Engineer: The site on this DUF4476 domain-containing protein is a helical surface where greasy side chains lie among polar and charged ones. A minibinder has to cover the former while accommodating the latter.

Target: MKRLIFPSIFLLCVGLAYSHTFPFGADPESRIIQNLNYIENMYFKHLSPHERREAVKIMNETKELVVGLTSGPVYHHSIMGEEAFIILYNNVKNEISDSAKTKLIQKSLGNGKITCSQLGKLVALYKFDNRREELIKSVADKILDPVNIEVVLQHFDSSIKREQLRDFFSKVKLVN

Starting binder: SRRRLRELYINIMEEVSQQLDNAEEEEEEEEDDDDDDDEARRRRRRRIAILRRMKRALAGMGNIIAIAAARL

This is the structural model for those sequences.
Amino acid sequence: MKRLIFPSIFLLCVGLAYSHTFPFGADPESRIIQNLNYIENMYFKHLSPHERREAVKIMNETKELVVGLTSGPVYHHSIMGEEAFIILYNNVKNEISDSAKTKLIQKSLGNGKITCSQLGKLVALYKFDNRREELIKSVADKILDPVNIEVVLQHFDSSIKREQLRDFFSKVKLVN
Amino acid sequence: SRRRLRELYINIMEEVSQQLDNAEEEEEEEEDDDDDDDEARRRRRRRIAILRRMKRALAGMGNIIAIAAARL
Repeated sequence: MKRLIFPSIFLLCVGLAYSHTFPFGADPESRIIQNLNYIENMYFKHLSPHERREAVKIMNETKELVVGLTSGPVYHHSIMGEEAFIILYNNVKNEISDSAKTKLIQKSLGNGKITCSQLGKLVALYKFDNRREELIKSVADKILDPVNIEVVLQHFDSSIKREQLRDFFSKVKLVN
Repeated sequence: SRRRLRELYINIMEEVSQQLDNAEEEEEEEEDDDDDDDEARRRRRRRIAILRRMKRALAGMGNIIAIAAARL
């Protein structure tokens, strides 16, 4: 153990979350939602406005069907559902200050999990990198898929900050 | 990055297709001893219907994936 030792508690939490490619206990429907969100957030920006509208229509239909497969309470407790996330997103967008946004997100998320796709959308509502960093660190232990952290980091203005955070999250995803 | 986009799409399609195949196989292998459990039968058939609709929606998304990939 050469370099910096994160607290044992933090490493245990990371280990439990990343003992597989997905966090322990992650289900196939959650993986589908994560991958759909990633595709939308990273690749739909290359579509024309018309193409994007059609793509979002199909995306929403597909996500709604996945929710239909996961009608049990367990899935709602594991990952914030798309409808709940849309409500949260709009509430955060309307919040005046970044500090209030962060508190609202923490309260709404509670002990639940958030994907990098969802977190990226929230981070995009912030004005300043120091507040963006504050948000993502405050929910770092609740990120379901930290391997996808580039979806979040793309919203940072400073290349130095992106590199520092990339290093930080690369240590968190030591599970294959 | 065209490779990552295709990998994500293929992973989703393979998962949905595998779940559909499993669900259809389970429906065909229904127990002869007690096939009158209407709620269990309705849940299996509902799941199959949802998975079929998902596969159809994902096929349509494949066109969009191809367009996005061409512009990367």

Analyst: All structures and outcomes here are computed, not measured. Each mutant is built on the incumbent, the best design so far, and compared with it.

Engineer: Does R4E/A57L gain or lose affinity?

Analyst: Neither; predicted affinity is about unchanged, so the start stays. Like the arginine, binder Glu4 hydrogen-bonds to target Tyr38, and it adds a bond to Tyr43. Binder Leu57 rests against target Ile58 and Glu61, which alanine only grazes. These contacts don't explain the absence of a gain.

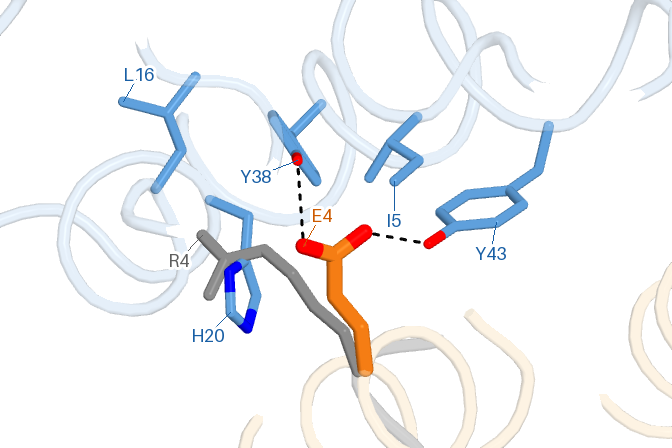
R4E near target Tyr38 and Tyr43, with the old side chain gray, the new orange and target residues blue. Throughout, dashed lines are the polar contacts of just the one model drawn; the discussion ignores those that don't recur across predictions.

Engineer: Does Q19M/R46W weaken or strengthen the association?

Analyst: Neither, as modelled. Binder Met19 sits closer against target Glu29. Binder Trp46 trades a hydrogen bond to the target's Gly68 backbone for packing that extends to Pro73 and His76, perhaps an even exchange.

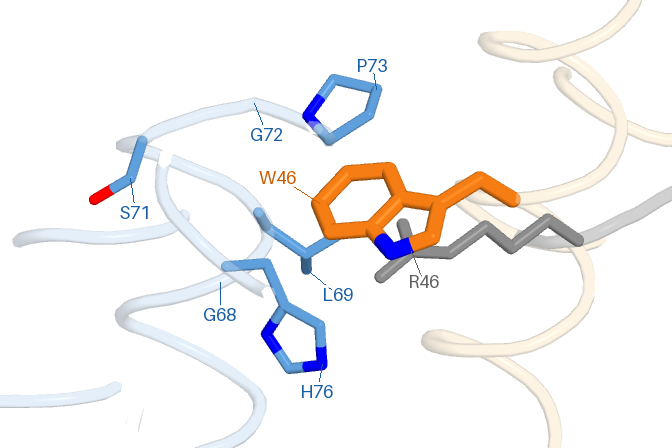
R46W beside target Gly68, Leu69, Pro73 and His76.

Engineer: Is E15D/Q19M/M54I likely to harm binding?

Analyst: No, it is predicted to help, and becomes the incumbent. Binder Asp15 keeps the salt bridge to target Arg31 but leaves Pro28, which binder Met19 now covers along with target Glu29. Binder Ile54 retains target Leu65, Val66 and Leu69, possibly with less flexibility to lose than methionine. No swap can be credited alone.

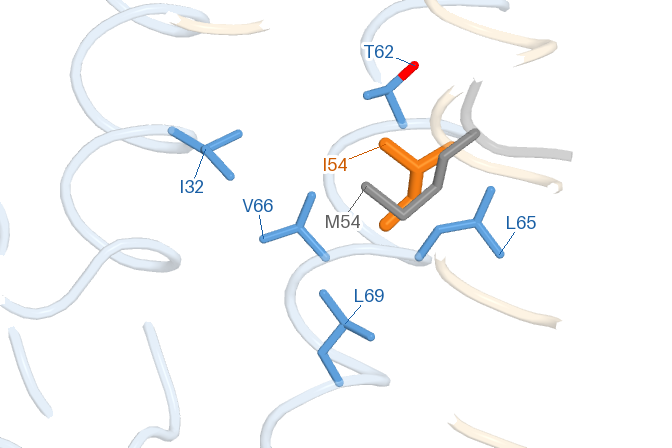
M54I among target Leu65, Val66 and Leu69.

Engineer: What is the expected outcome of I64Q/I67D/L72M?

Analyst: Diminished binding is expected. Binder positions 64 and 67 both lose target Leu47, and binder Asp67 sits near the like charge of target Glu51. Binder Met72 keeps leucine's partners, so lost nonpolar contact and repulsion are plausible causes.

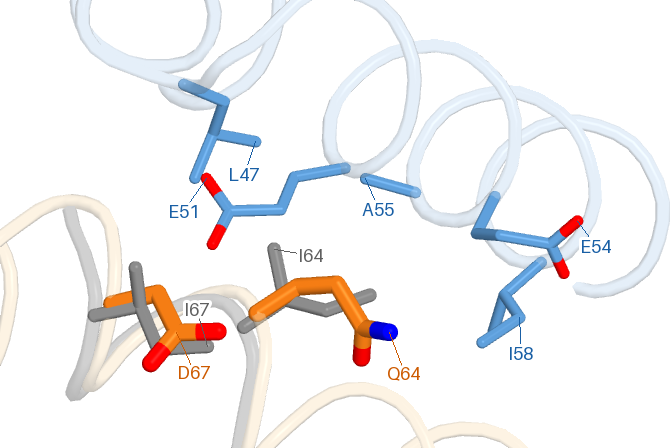
I64Q/I67D near target Leu47, Glu51 and Ala55.

Engineer: Weaker or stronger: the binder with R47E/L72H?

Analyst: Weaker, by prediction. Reversing the charge at binder position 47 removes its salt bridge to target Glu29. Binder His72 keeps target His46 but loses Tyr43. Either loss could matter.

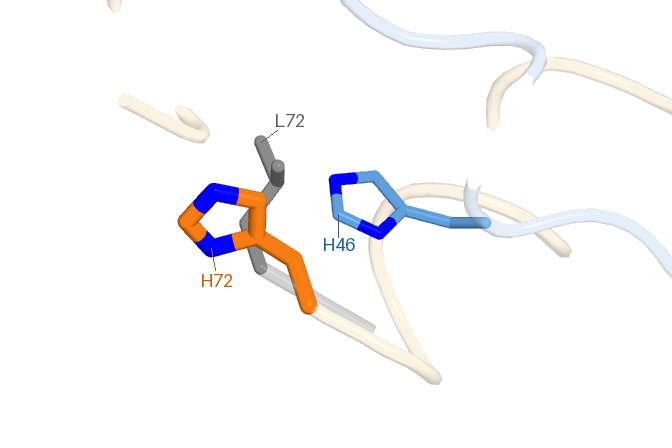
L72H beside target His46.

Engineer: Judge D15Y/I50F/M61W: does binding drop?

Analyst: Yes, predicted binding drops sharply. The old side chains pair with target Arg31 and cover Ile32, Leu65, Leu69, Ile58 and Met59. The mutant cannot be placed reliably, so crowding by the aromatic rings is only a guess.

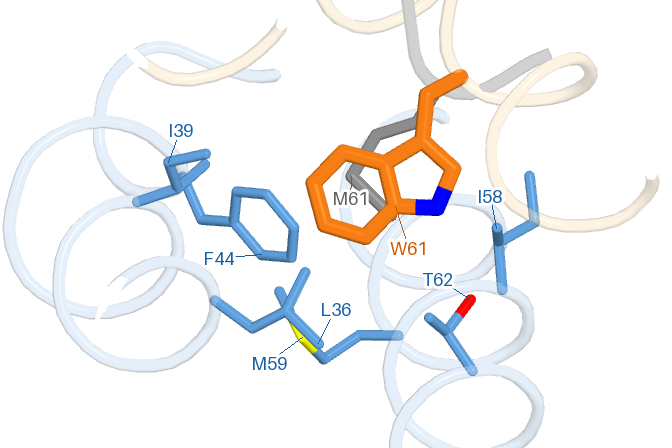
M61W with target Leu36, Phe44, Ile58 and Met59.

Engineer: Tell me whether R4E/A68I gains or loses affinity.

Analyst: It gains predicted affinity and becomes the incumbent. Binder Glu4 again bonds to target Tyr38 and Tyr43. Binder Ile68 nestles among target Tyr43, Phe44, His46 and Leu47, a patch alanine scarcely reaches. Since R4E brings no gain alongside A57L, filling this space is the likelier cause, though A68I is not tested alone.

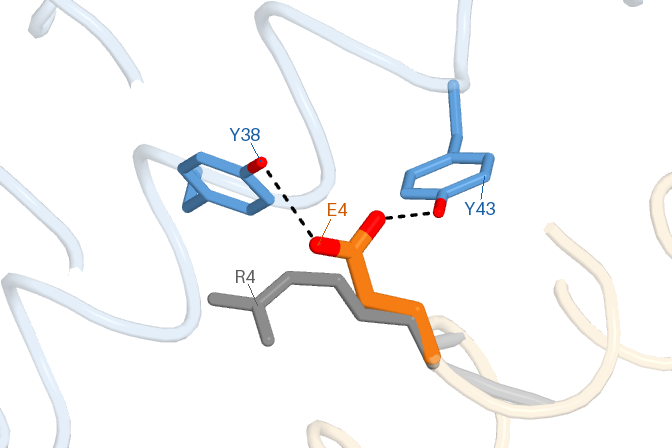
R4E beside target Tyr38 and Tyr43.

Engineer: Does V16L/L51M/I54L weaken or strengthen the association?

Analyst: It weakens the modelled association. Binder Leu16 meets target Ile32 more fully, but binder Met51 only brushes target Leu69. Binder Leu54 exchanges target Val66 and Leu69 for Thr62. A looser hold around target Leu69 may be the cost.

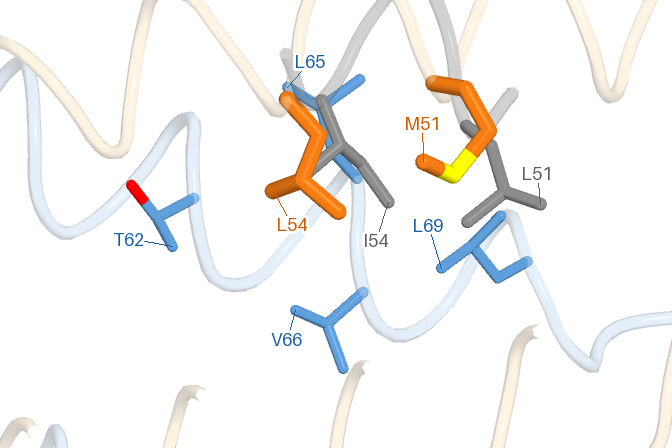
I54L/L51M near target Thr62, Leu65, Val66 and Leu69.

Engineer: Is L51F/I54Y likely to be harmful?

Analyst: Yes, it is predicted to be very harmful. Both binder positions lose target Leu69, although binder Tyr54 hydrogen-bonds to the target's Leu65 backbone. The binder shifts and its Arg47 parts from target Glu29, suggesting that the rings don't fit the original arrangement.

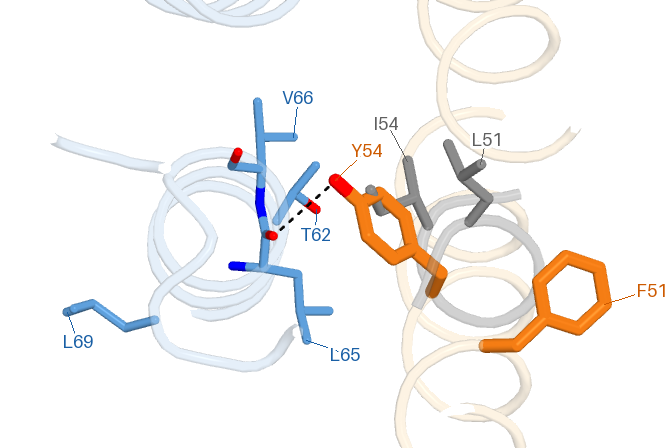
I54Y/L51F near target Leu65, Val66 and Leu69.

Engineer: What outcome is expected for R43M/A57L/M61L?

Analyst: About unchanged predicted binding, so the incumbent stays. Binder Met43 just grazes target Pro73, while binder Leu57 settles against target Ile58, Glu61 and Thr62. Binder Leu61 gives up target Ile58, and binder Leu58 loses target Thr62, so gains and losses may cancel.

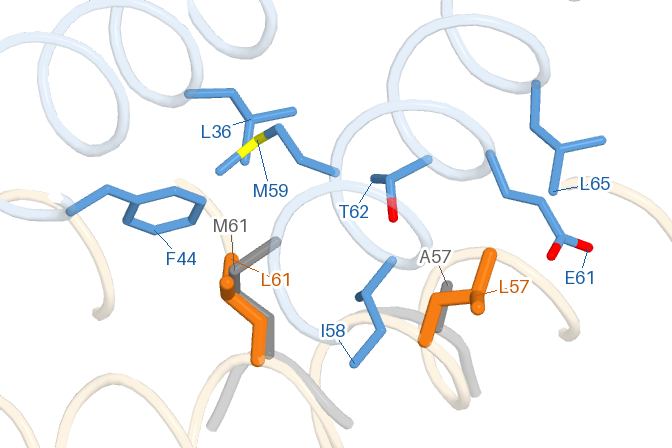
M61L/A57L near target Ile58, Met59, Glu61 and Thr62.

Engineer: Weaker or stronger with E4L/I12Y/I67K?

Analyst: Much weaker, as computed. Binder Leu4 cannot keep the hydrogen bonds to target Tyr38 and Tyr43. Binder Tyr12 bonds to target Asn35 but trades Leu36 for Ile39, and neighbouring binder residues lose contacts, perhaps through crowding. A new salt bridge from binder Lys67 to target Glu51 doesn't rescue the mutant.

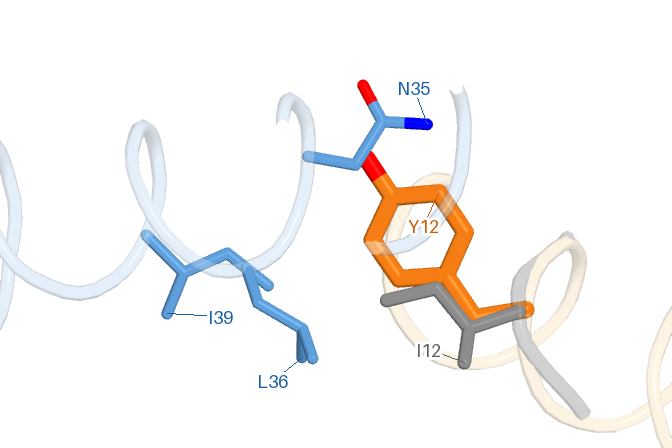
I12Y among target Asn35, Leu36 and Ile39.

Engineer: Judge R46L/I68W: does binding drop?

Analyst: Yes, steeply in the prediction. Binder position 46 loses only faint contacts. Binder Trp68 misses target Phe44, which isoleucine reaches, and binder Arg71 loses its hydrogen bond to the target's His46 backbone. Tryptophan is probably too bulky here.

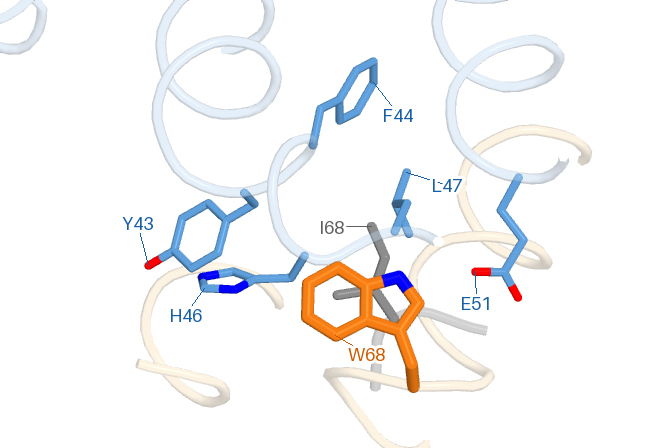
I68W among target Tyr43, Phe44, His46 and Leu47.

Engineer: Does L5I/D15G gain or lose affinity?

Analyst: It loses predicted affinity. Binder Ile5 keeps target Tyr43 but not Ile39. Binder Gly15 gives up both the salt bridge to target Arg31 and contact with Ile32, and glycine may also loosen the helix.

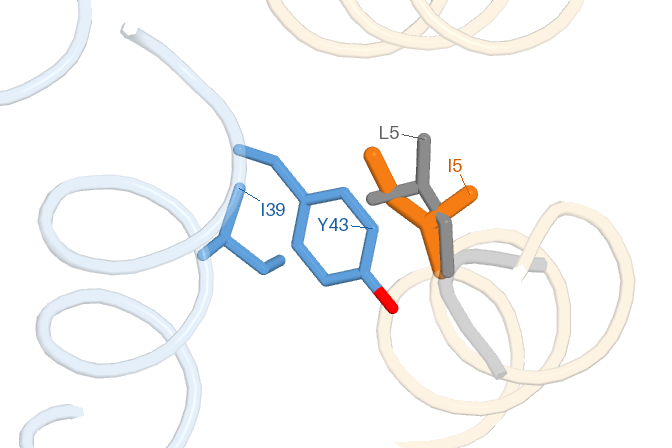
L5I beside target Ile39 and Tyr43.

Engineer: Does E28A/R46Y/I64F weaken or strengthen the association?

Analyst: Neither, as modelled. Binder position 28 stays clear of the target, and binder Tyr46 meets target Pro73. Binder Phe64 keeps target Leu47 and Ala55 while adding Glu51, Glu54 and Ile58. The ring seems tolerated, but the contacts leave the lack of benefit unexplained.

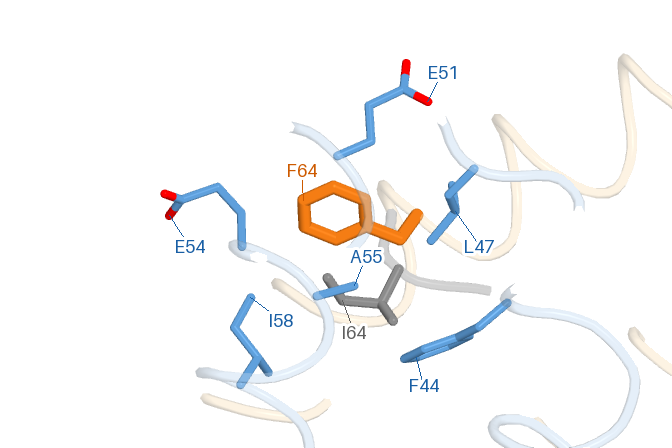
I64F near target Leu47, Glu51, Ala55 and Ile58.

Engineer: Is L8W/I12W likely to harm binding?

Analyst: Yes, the predicted harm is large. Binder Trp8 loses target Tyr38, and binder Trp12 leaves target Asn35 and Leu36 for Ile32. These closely fitted helices may lack room for both rings.

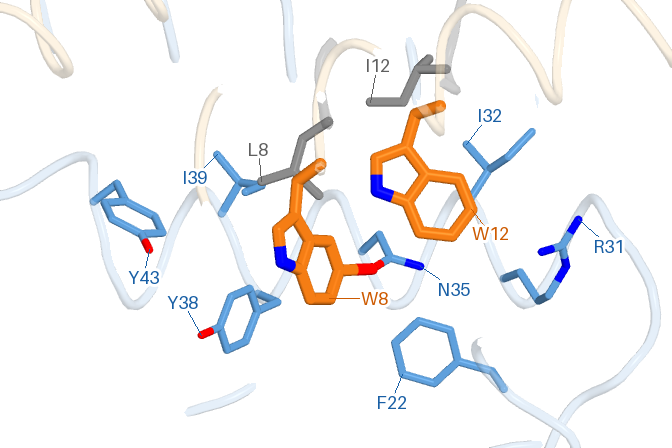
L8W/I12W along target Ile32, Asn35, Tyr38 and Ile39.

Engineer: What is the expected outcome of E4M/M19H?

Analyst: Binding is expected to diminish. Binder Met4 touches target Tyr38 but hydrogen-bonds to neither tyrosine. Binder His19 keeps target Pro28 and loses Glu29. This fits a role for polar bonds at binder position 4, without isolating it.

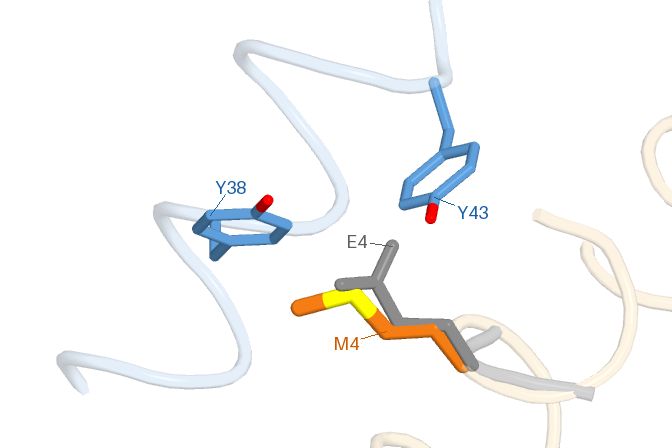
E4M beside target Tyr38 and Tyr43.

Engineer: Weaker or stronger: the binder with Y9V/L72A?

Analyst: Weaker, by prediction. Binder position 9 only skims target Ile39 either way. Binder Ala72 falls short of target Tyr43, and binder Ile68 loses target His46, so the shortened terminal side chain is the likelier cause.

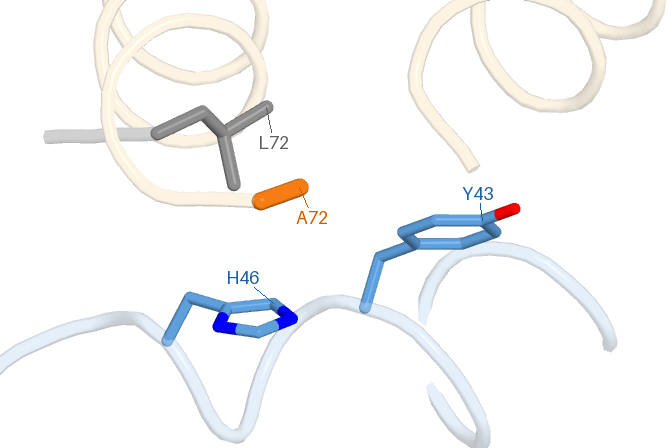
L72A beside target Tyr43 and His46.

Engineer: Which design is best overall?

Analyst: The incumbent carrying R4E/E15D/Q19M/M54I/A68I, with far better predicted binding than the start and a confidently modelled interface.

Final binder: SRRELRELYINIMEDVSQMLDNAEEEEEEEEDDDDDDDEARRRRRRRIAILRRIKRALAGMGNIIAIIAARL

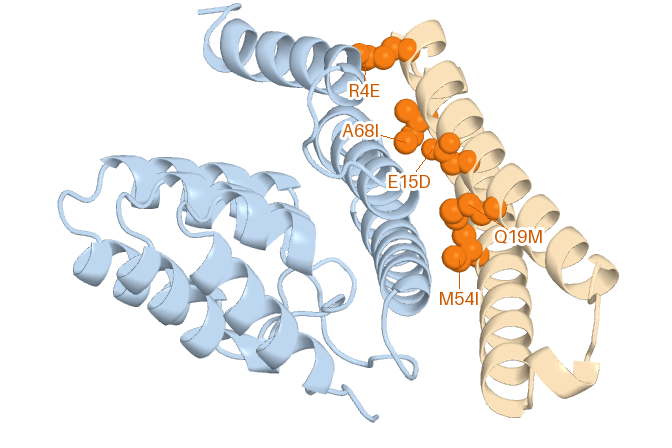
The final complex, target pale blue and binder pale orange, with side chains changed from the start as orange spheres.

Engineer: What does this target want from a binder?

Analyst: The swaps come in groups, so individual preferences are inferences. The predictions favor medium-sized nonpolar side chains along both binder helices. Binder Leu5, Leu8 and Ile12 cover the target from Asn35 to Tyr43, with binder Met19 over target Pro28 and Glu29. Binder Ile50, Leu51 and Ile54 gather around target Leu69, and binder Met61 meets target Ile58 and Met59. Binder Ile64, Ile68 and Leu72 cover the target patch from Tyr43 to Leu47.

Around that core, they favor matched polar partners: binder Glu4 for the target's Tyr38 and Tyr43, and binder Asp15, Arg47 and Arg71 for target Arg31, Glu29 and Glu51, respectively. They disfavor breaking those pairs, placing an acid near target Glu51, or losing binder position 72's reach to target Tyr43. Mutants with aromatic rings at binder positions 8, 12, 51, 54 or 68 fare much worse, as does the one with rings at 15, 50 and 61, whereas rings at 46 and 64 appear tolerated without benefit.